# Side-chain replacements in a minibinder against a Novosphingobium DUF6265 protein

The target was a DUF6265 domain-containing protein from Novosphingobium.

Target sequence: MTKATFLALAGAILAPQAAHAGPAATLADLAWLQGTWEGEGVEGAPAVEAYSPPAGGQMVGHFRQLDKDGSVMFYELITIVEEGDSLAYRLKHFNADLTGWEDKDKIVSFPLTGRTATRFDFSGLAYERTAKDRMTATVVVNEGGKQETLVFRFRRKGR

Starting binder: SAKEEREIIHDMQKQVIKLLEAGEDKAAEDLGRKFYEELKAAGNDSAARLYKSLKAIVMFYSPAQ

Computed backbone of the complex, before any changes:
Amino acid sequence: MTKATFLALAGAILAPQAAHAGPAATLADLAWLQGTWEGEGVEGAPAVEAYSPPAGGQMVGHFRQLDKDGSVMFYELITIVEEGDSLAYRLKHFNADLTGWEDKDKIVSFPLTGRTATRFDFSGLAYERTAKDRMTATVVVNEGGKQETLVFRFRRKGR
Amino acid sequence: SAKEEREIIHDMQKQVIKLLEAGEDKAAEDLGRKFYEELKAAGNDSAARLYKSLKAIVMFYSPAQ
């Protein structure tokens, strides 16, 4: 005999006033992400992720994945924006020559769906500060027709 | 010409992306392999670059919400 159905509905439905479209967060809560991060990604090849400080309600950044032969595999241009009382992670993908994958008006957007003081989950893309100069990025990718989780272990690049 | 080649390769990428948008992941991978073989058979030096770019697209492209 299950009852979890009525309890789940009561909890979710009766609390939406306090629930925002996602967990409450501001760019100040994520400002530790600014700067340049270096690590290894696809097949162990070098990856970089970098963000400007928050300005204009956004953090702008980029991701660069190299191939094993040292050539650029692809780029992302990224904005993390305040949306309602929460955050959204937006991006577009580009080839090494800056031709884009997405159509002109398509925006890839991941709302914030979970957070702690040090971890921000954007609907399958997560950033976690593991030390002052270390963080991990976790992303669900398609590999061989199967969804896999890829973990980028980053260290902050010194100046 | 280099411009014409880039446009052809970009059109090949768009066709693969269209299949990914439709959830046809295996068909997208098969089409990418077919395009690679066609360029290789034609002696086109861009075949290896096309293959690498299509691998990235299959792995990281996010279908429409």
């Amino acid at each position: 005999m299950t009852k979890a159905t009525f309890l789940a509905l009561a909890g979710a439905i009766l609390a939406p006033q306090a629930a925002h479209a996602g967990p409450a967060a501001t760019l100040a809560d994520l400002a530790w992400l600014q700067g340049t991060w270096e690590g290894e990604g696809v097949e162990g090849a070098p990856a970089v992720e970098a963000y400007s400080p928050p300005a204009g309600g956004q953090m702008v950044g980029h991701f660069r994945q190299l191939d094993k032969d040292g050539s650029v595999m692809f780029y992302e241009l990224i904005t993390i924006v305040e949306e309602g009382d929460s955050l959204a992670y937006r991006l577009k993908h580009f080839n090494a020559d800056l031709t884009g994958w997405e159509d002109k008006d398509k925006i890839v957007s991941f709302p914030l769906t979970g957070r702690t003081a040090t971890r921000f989950d954007f609907s399958g893309l997560a950033y976690e500060r593991t030390a002052k100069d270390r963080m991990t990025a976790t992303v669900v990718v398609n590999e061989g027709g199967k969804q896999e989780t890829l973990v980028f272990r980053f260290r902050r690049k010194g100046r | 010409s280099a411009k014409e080649e880039r446009e052809i390769i970009h059109d090949m990428q768009k066709q693969v992306i269209k299949l990914l948008e439709a959830g046809e992941d295996k068909a997208a991978e098969d089409l990418g392999r077919k395009f690679y073989e066609e360029l290789k058979a034609a002696g086109n030096d861009s075949a290896a670059r096309l293959y690498k770019s299509l691998k990235a697209i299959v792995m990281f492209y996010s279908p429409a919400q």

All structures and effects described here were predicted computationally, and none was tested by experiment.

## 1. A56->I

Swapping in A56->I was predicted to leave the binder much weaker. In helix 3 of the template (the best design so far), A56 rested against target M73, F74 and W101. The mutant could not be placed reliably, perhaps because isoleucine branches close to the backbone and crowded this surface.

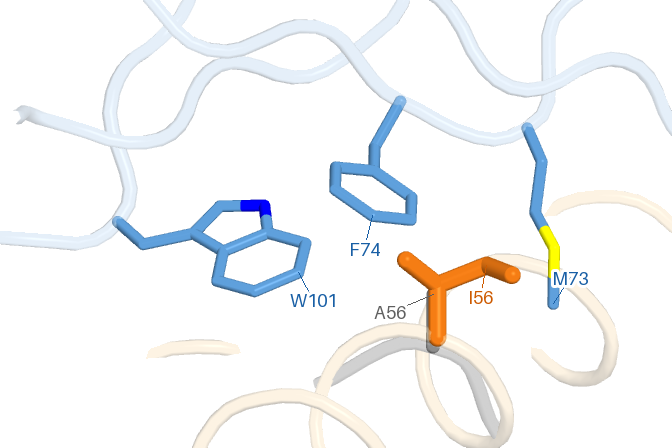
A56->I overlaid on the template pose near target M73, F74 and W101, with the old side chain gray, the new one orange and target residues blue. Here and below, any dashes link polar atoms that lie close in one sampled model; the discussion ignores those that don't recur across predictions.

## 2. E21->D

In the predictions, E21->D seemed to help binding. E21, in helix 1, had formed a salt bridge with target K106, which the shorter aspartate only grazed. The charge was preserved, but the contacts did not explain the gain. This mutant became the template.

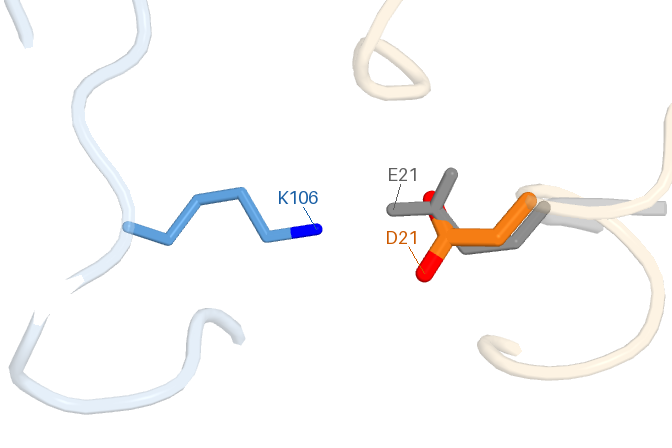
E21->D beside target K106.

## 3. D21->Q

The D21->Q mutant was predicted to bind far worse. Glutamine made no persistent target contact, although binder M59 gained packing on target V42. Since both acids fared better, a negative charge near target K106 probably mattered even without close contact.

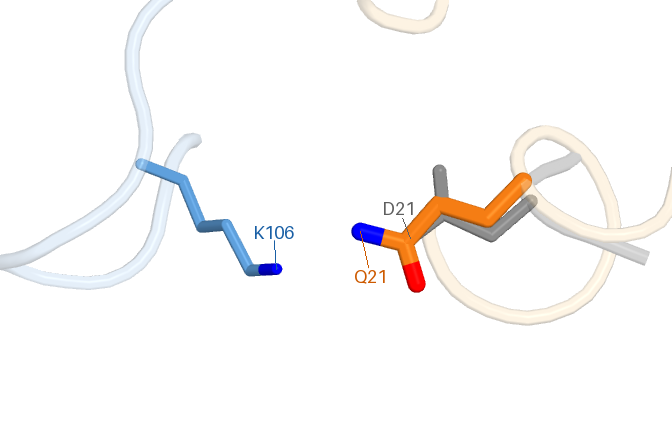
D21->Q near target K106.

## 4. K52->R

With K52->R present, predicted binding appeared enhanced. Arginine at this helix 3 position kept lysine's packing and salt bridge with target D67 and also lay against target K68, despite their like charges. Binder D25 gained contact with target G145, while binder A56 lost target W101. The broader guanidinium group may have fitted the D67 loop better, and the replacement was carried forward.

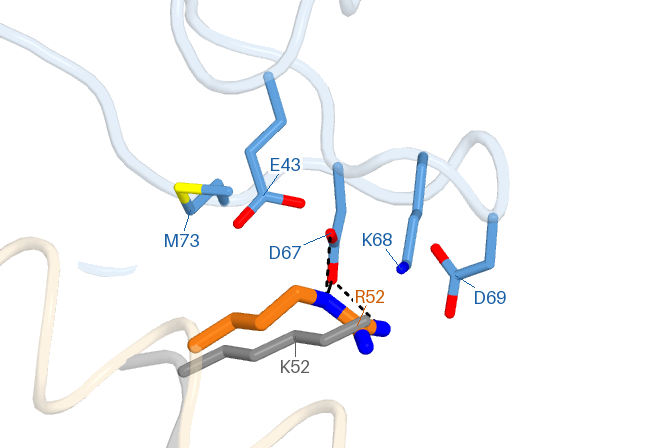
K52->R among target E43, D67, K68, D69 and M73.

## 5. K55->Y

The K55->Y complex was computed to be much less tightly bound than the template's. K55, in helix 3, had only brushed target E43, and tyrosine brushed target E143 instead. The binder shifted: its D25 lost target N142 and G145, and its R52 traded target K68 for M73. A positive charge near these glutamates may have helped to position the helix.

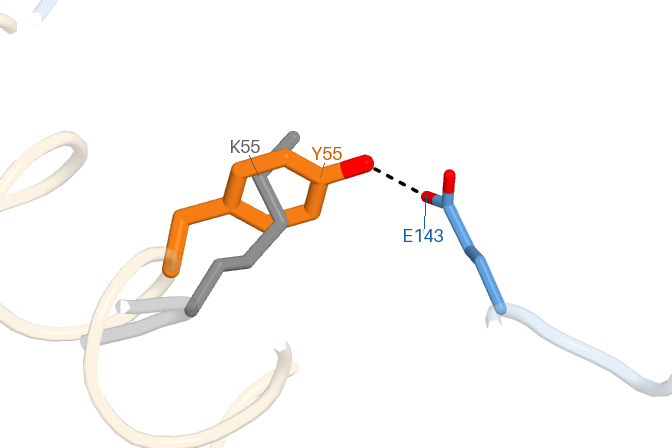
K55->Y near target E143, with the old binder overlaid on the new pose.

## 6. K26->R

Introducing K26->R left the predicted affinity essentially unchanged. Lysine in helix 2 had skimmed target G144 and G145, and arginine skimmed only G144, consistent with a peripheral position. The template was kept.

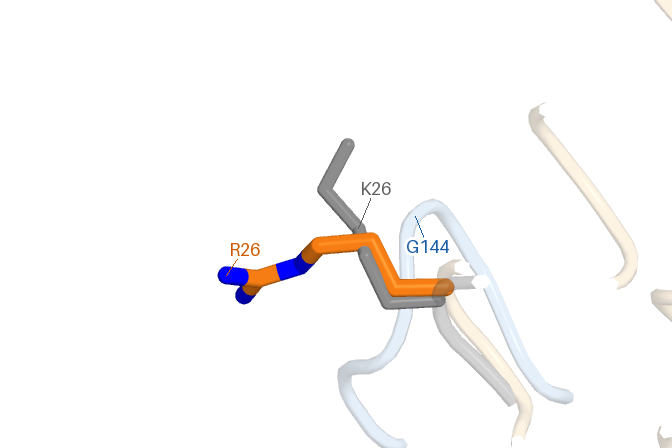
K26->R beside target G144.

## 7. F60->V

Exchanging F60->V gave a far weaker predicted binder. From helix 3, F60 had packed into a hydrophobic site formed by target V42, F74, W101, V141, L150 and F152. No dependable pose emerged with valine, which was presumably too short to fill it.

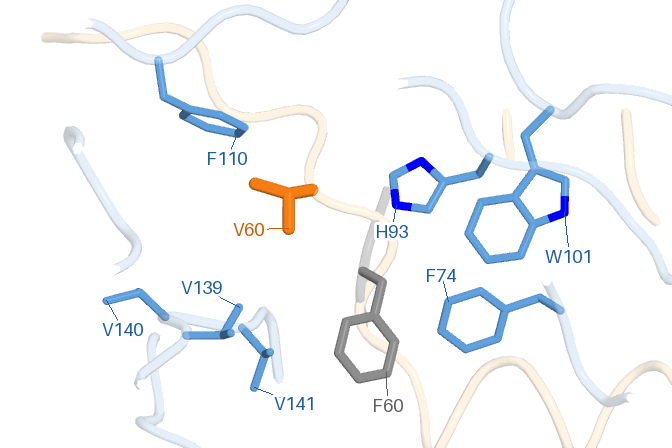
F60->V overlaid on the template pose, with target F74, H93, W101, F110 and V141.

## 8. A56->R and Y61->D

Together, A56->R and Y61->D seemed to hurt predicted binding severely. A56 had touched target M73 and F74, while Y61, in the loop after helix 3, had packed against target W101 and E102 and hydrogen-bonded to K106. The mutant found no convincing placement. Either new charge could have been costly against these largely nonpolar surfaces, and their effects could not be separated.

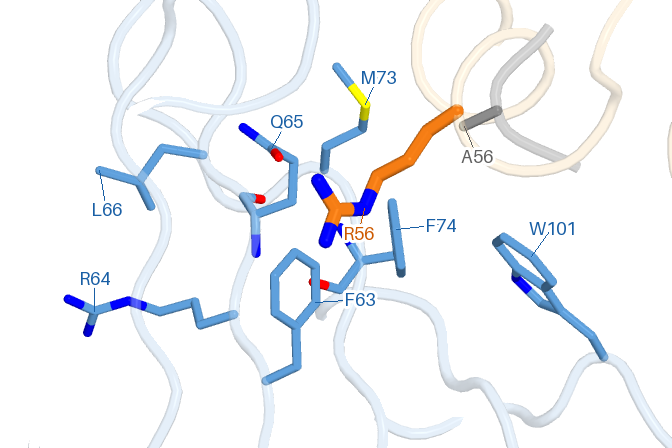
A56->R overlaid on the template pose, with target F63, L66, M73, F74 and W101.

## 9. I57->L

The I57->L mutant was expected to bind about as well as the template. Both isomers packed from helix 3 onto target W101, suggesting that this contact tolerated different aliphatic shapes. Isoleucine was retained.

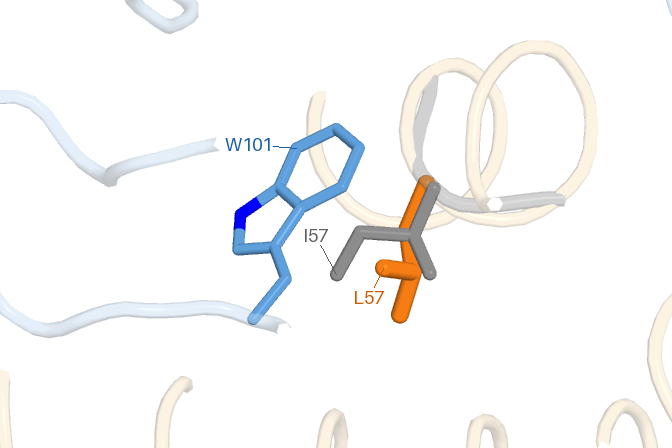
I57->L against target W101.

## 10. F60->W

In the presence of F60->W, modelled binding appeared greatly diminished. Tryptophan still met target V42, F74, W101 and F152 and added a backbone hydrogen bond to H93, but lost V141 and L150. Binder R52 gained a salt bridge with target D69, and binder D25 lost target G145. With both smaller and larger residues disfavored, the site seemed closely matched to phenylalanine.

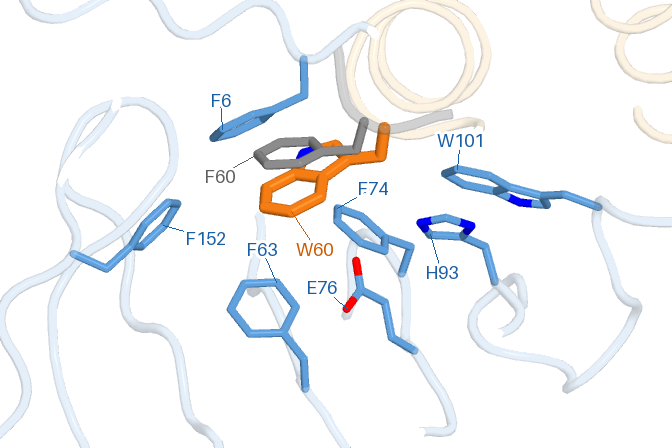
F60->W among target F74, H93, W101 and F152.

## 11. E29->F and M59->F

The complex carrying E29->F and M59->F was predicted to hold together far less tightly than the template's. Position 29, in helix 2, still touched target G144. Position 59, in helix 3, kept target V141 and gained E143, but lost its main-chain hydrogen bond to N142. Binder D25 and R52 lost target G145 and K68, respectively, while binder F60 gained a backbone hydrogen bond to target H93. The added bulk may have disturbed the fit along the N142 loop, though neither replacement could be singled out.

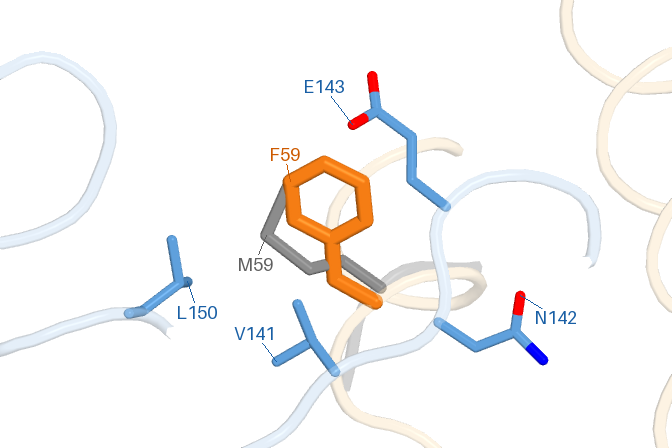
M59->F beside target V141, N142, E143 and L150.

## 12. A56->Y

Introducing A56->Y made little difference to the computed affinity, and the template stood. Tyrosine kept alanine's contacts with target M73 and F74 and reached V42. Binder R52 no longer packed on target D67, but binder R49 formed a salt bridge with it and hydrogen bonds to target S71 and the V72 backbone. Size alone therefore could not explain the isoleucine result; branching near the backbone was the likelier obstacle.

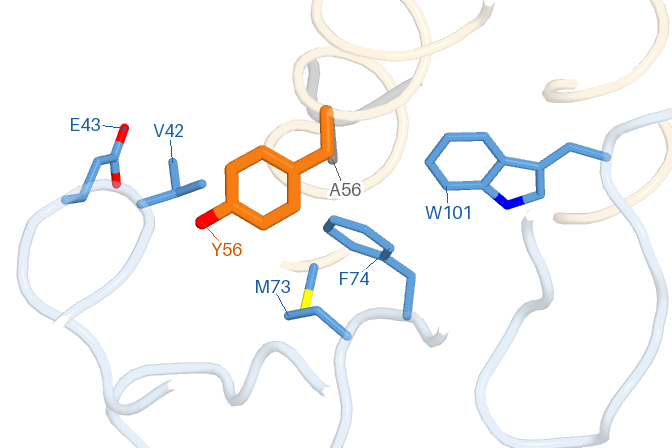
A56->Y among target V42, E43, M73, F74 and W101.

## 13. Y61->I

Swapping in Y61->I was expected to weaken the binder considerably. Isoleucine gave up tyrosine's contacts with target W101, E102 and K106 and settled on H93 and V108. As the pose moved, binder P63 reached target F110, binder D25 lost target N142 and G145, and binder A56 lost target M73. Tyrosine's ring and hydrogen bond probably helped to fix the binder's orientation.

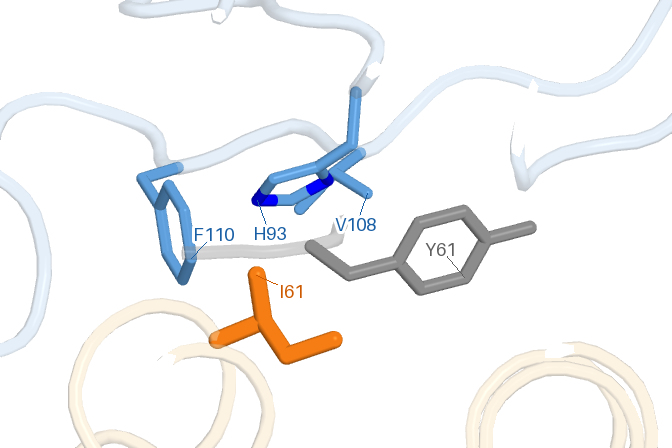
Y61->I near target H93, V108 and F110, with the old binder overlaid on the new pose.

## 14. M59->R

M59->R seemed hardly to matter for predicted binding and was not adopted. Arginine kept the main-chain hydrogen bond to target N142 and exchanged packing on V141 for packing and a salt bridge with E143. Binder H10 lost its contacts with target T99. These gains and losses may have cancelled.

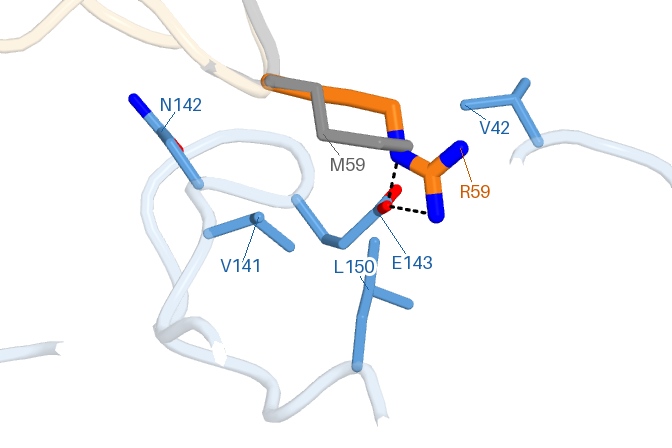
M59->R among target V42, V141, N142, E143 and L150.

## 15. R52->W

The R52->W mutant was computed to bind much worse. Arginine had lain along target D67 and K68, pairing with the aspartate, whereas tryptophan yielded no trustworthy pose. A bulky, neutral ring could not form that salt bridge and probably suited the charged loop poorly.

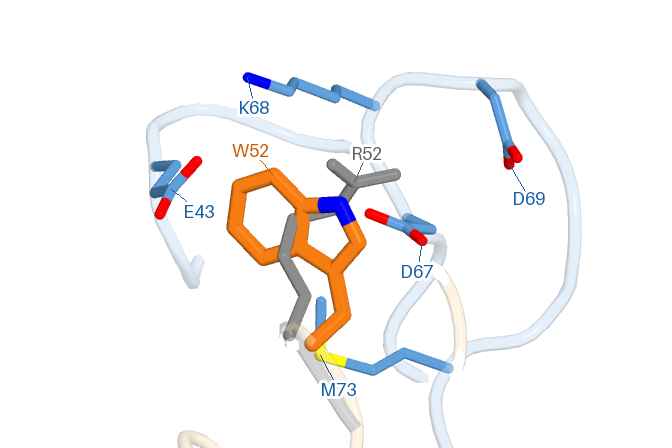
R52->W overlaid on the template pose, with target E43, D67, K68, D69 and M73.

## 16. K26->H

With K26->H, predicted binding appeared largely unaffected. Like lysine, histidine made only glancing contact with target G144 and G145, and binder D25 lost its packing on G145. Position 26 again seemed permissive, and lysine was kept.

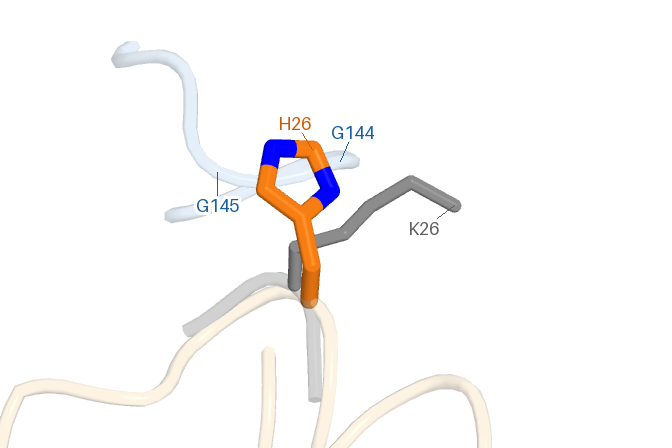
K26->H beside target G144 and G145.

## 17. E29->D and I57->V

The complex with E29->D and I57->V was predicted to be tighter than the template's, and both replacements were kept. Each shortened a side chain while preserving its chemistry and its contact, position 29 with target G144 and position 57 with target W101. Binder F60 gained a backbone hydrogen bond to target H93, but that bond had also appeared in poorer mutants. The contacts thus left the gain unexplained, and neither replacement could be credited alone.

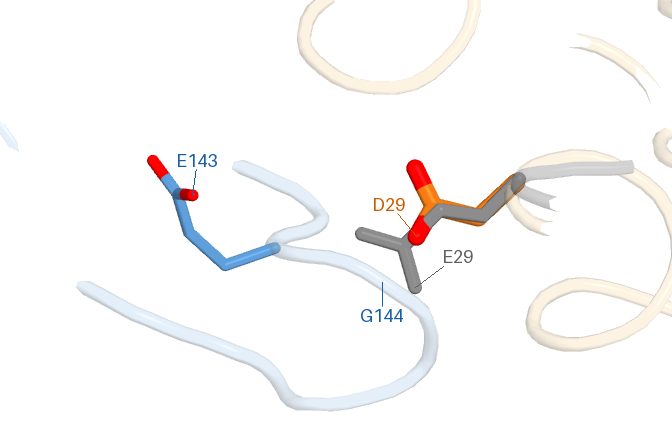
E29->D beside target E143 and G144.

## The final design and what the target favored

The best design combined E21->D, E29->D, K52->R and I57->V, and was predicted to bind far better than the starting binder, with a confidently modelled interface.

Final binder: SAKEEREIIHDMQKQVIKLLDAGEDKAADDLGRKFYEELKAAGNDSAARLYRSLKAVVMFYSPAQ

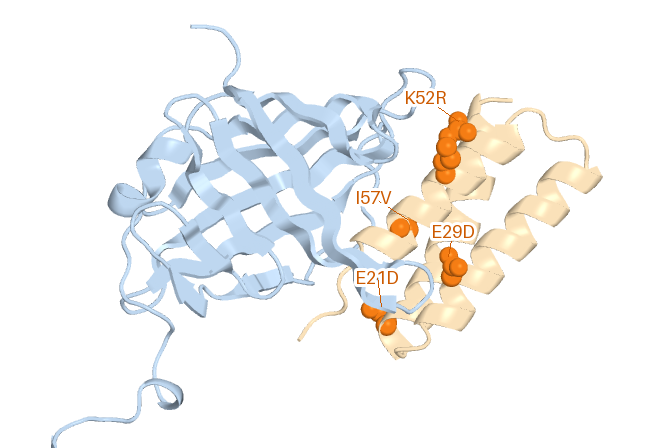
The final complex, with the target pale blue, the binder pale orange and side chains differing from the start as orange spheres.

The predictions favored an interface centered on helix 3 and the following loop. Binder position 60 called for phenylalanine in the hydrophobic site around target F74 and W101, and position 61 for tyrosine reaching target W101 and K106. Position 57 accepted aliphatic residues, 56 alanine or tyrosine, and 59 methionine or arginine, while 26 was tolerant.

Around this core, the predictions favored complementary charges: an acid at binder position 21, preferably aspartate, facing target K106; arginine at 52 against target D67; and lysine at 55 near the target's glutamates. Binder R6, H10, Q13, I17, D25 and R49 also contacted the target but were never varied. The changes to avoid, on these predictions, were resizing F60, giving up the tyrosine at 61, placing isoleucine at 56, neutralizing position 21, and putting aromatic rings at 52 or 55, or at 29 and 59 together.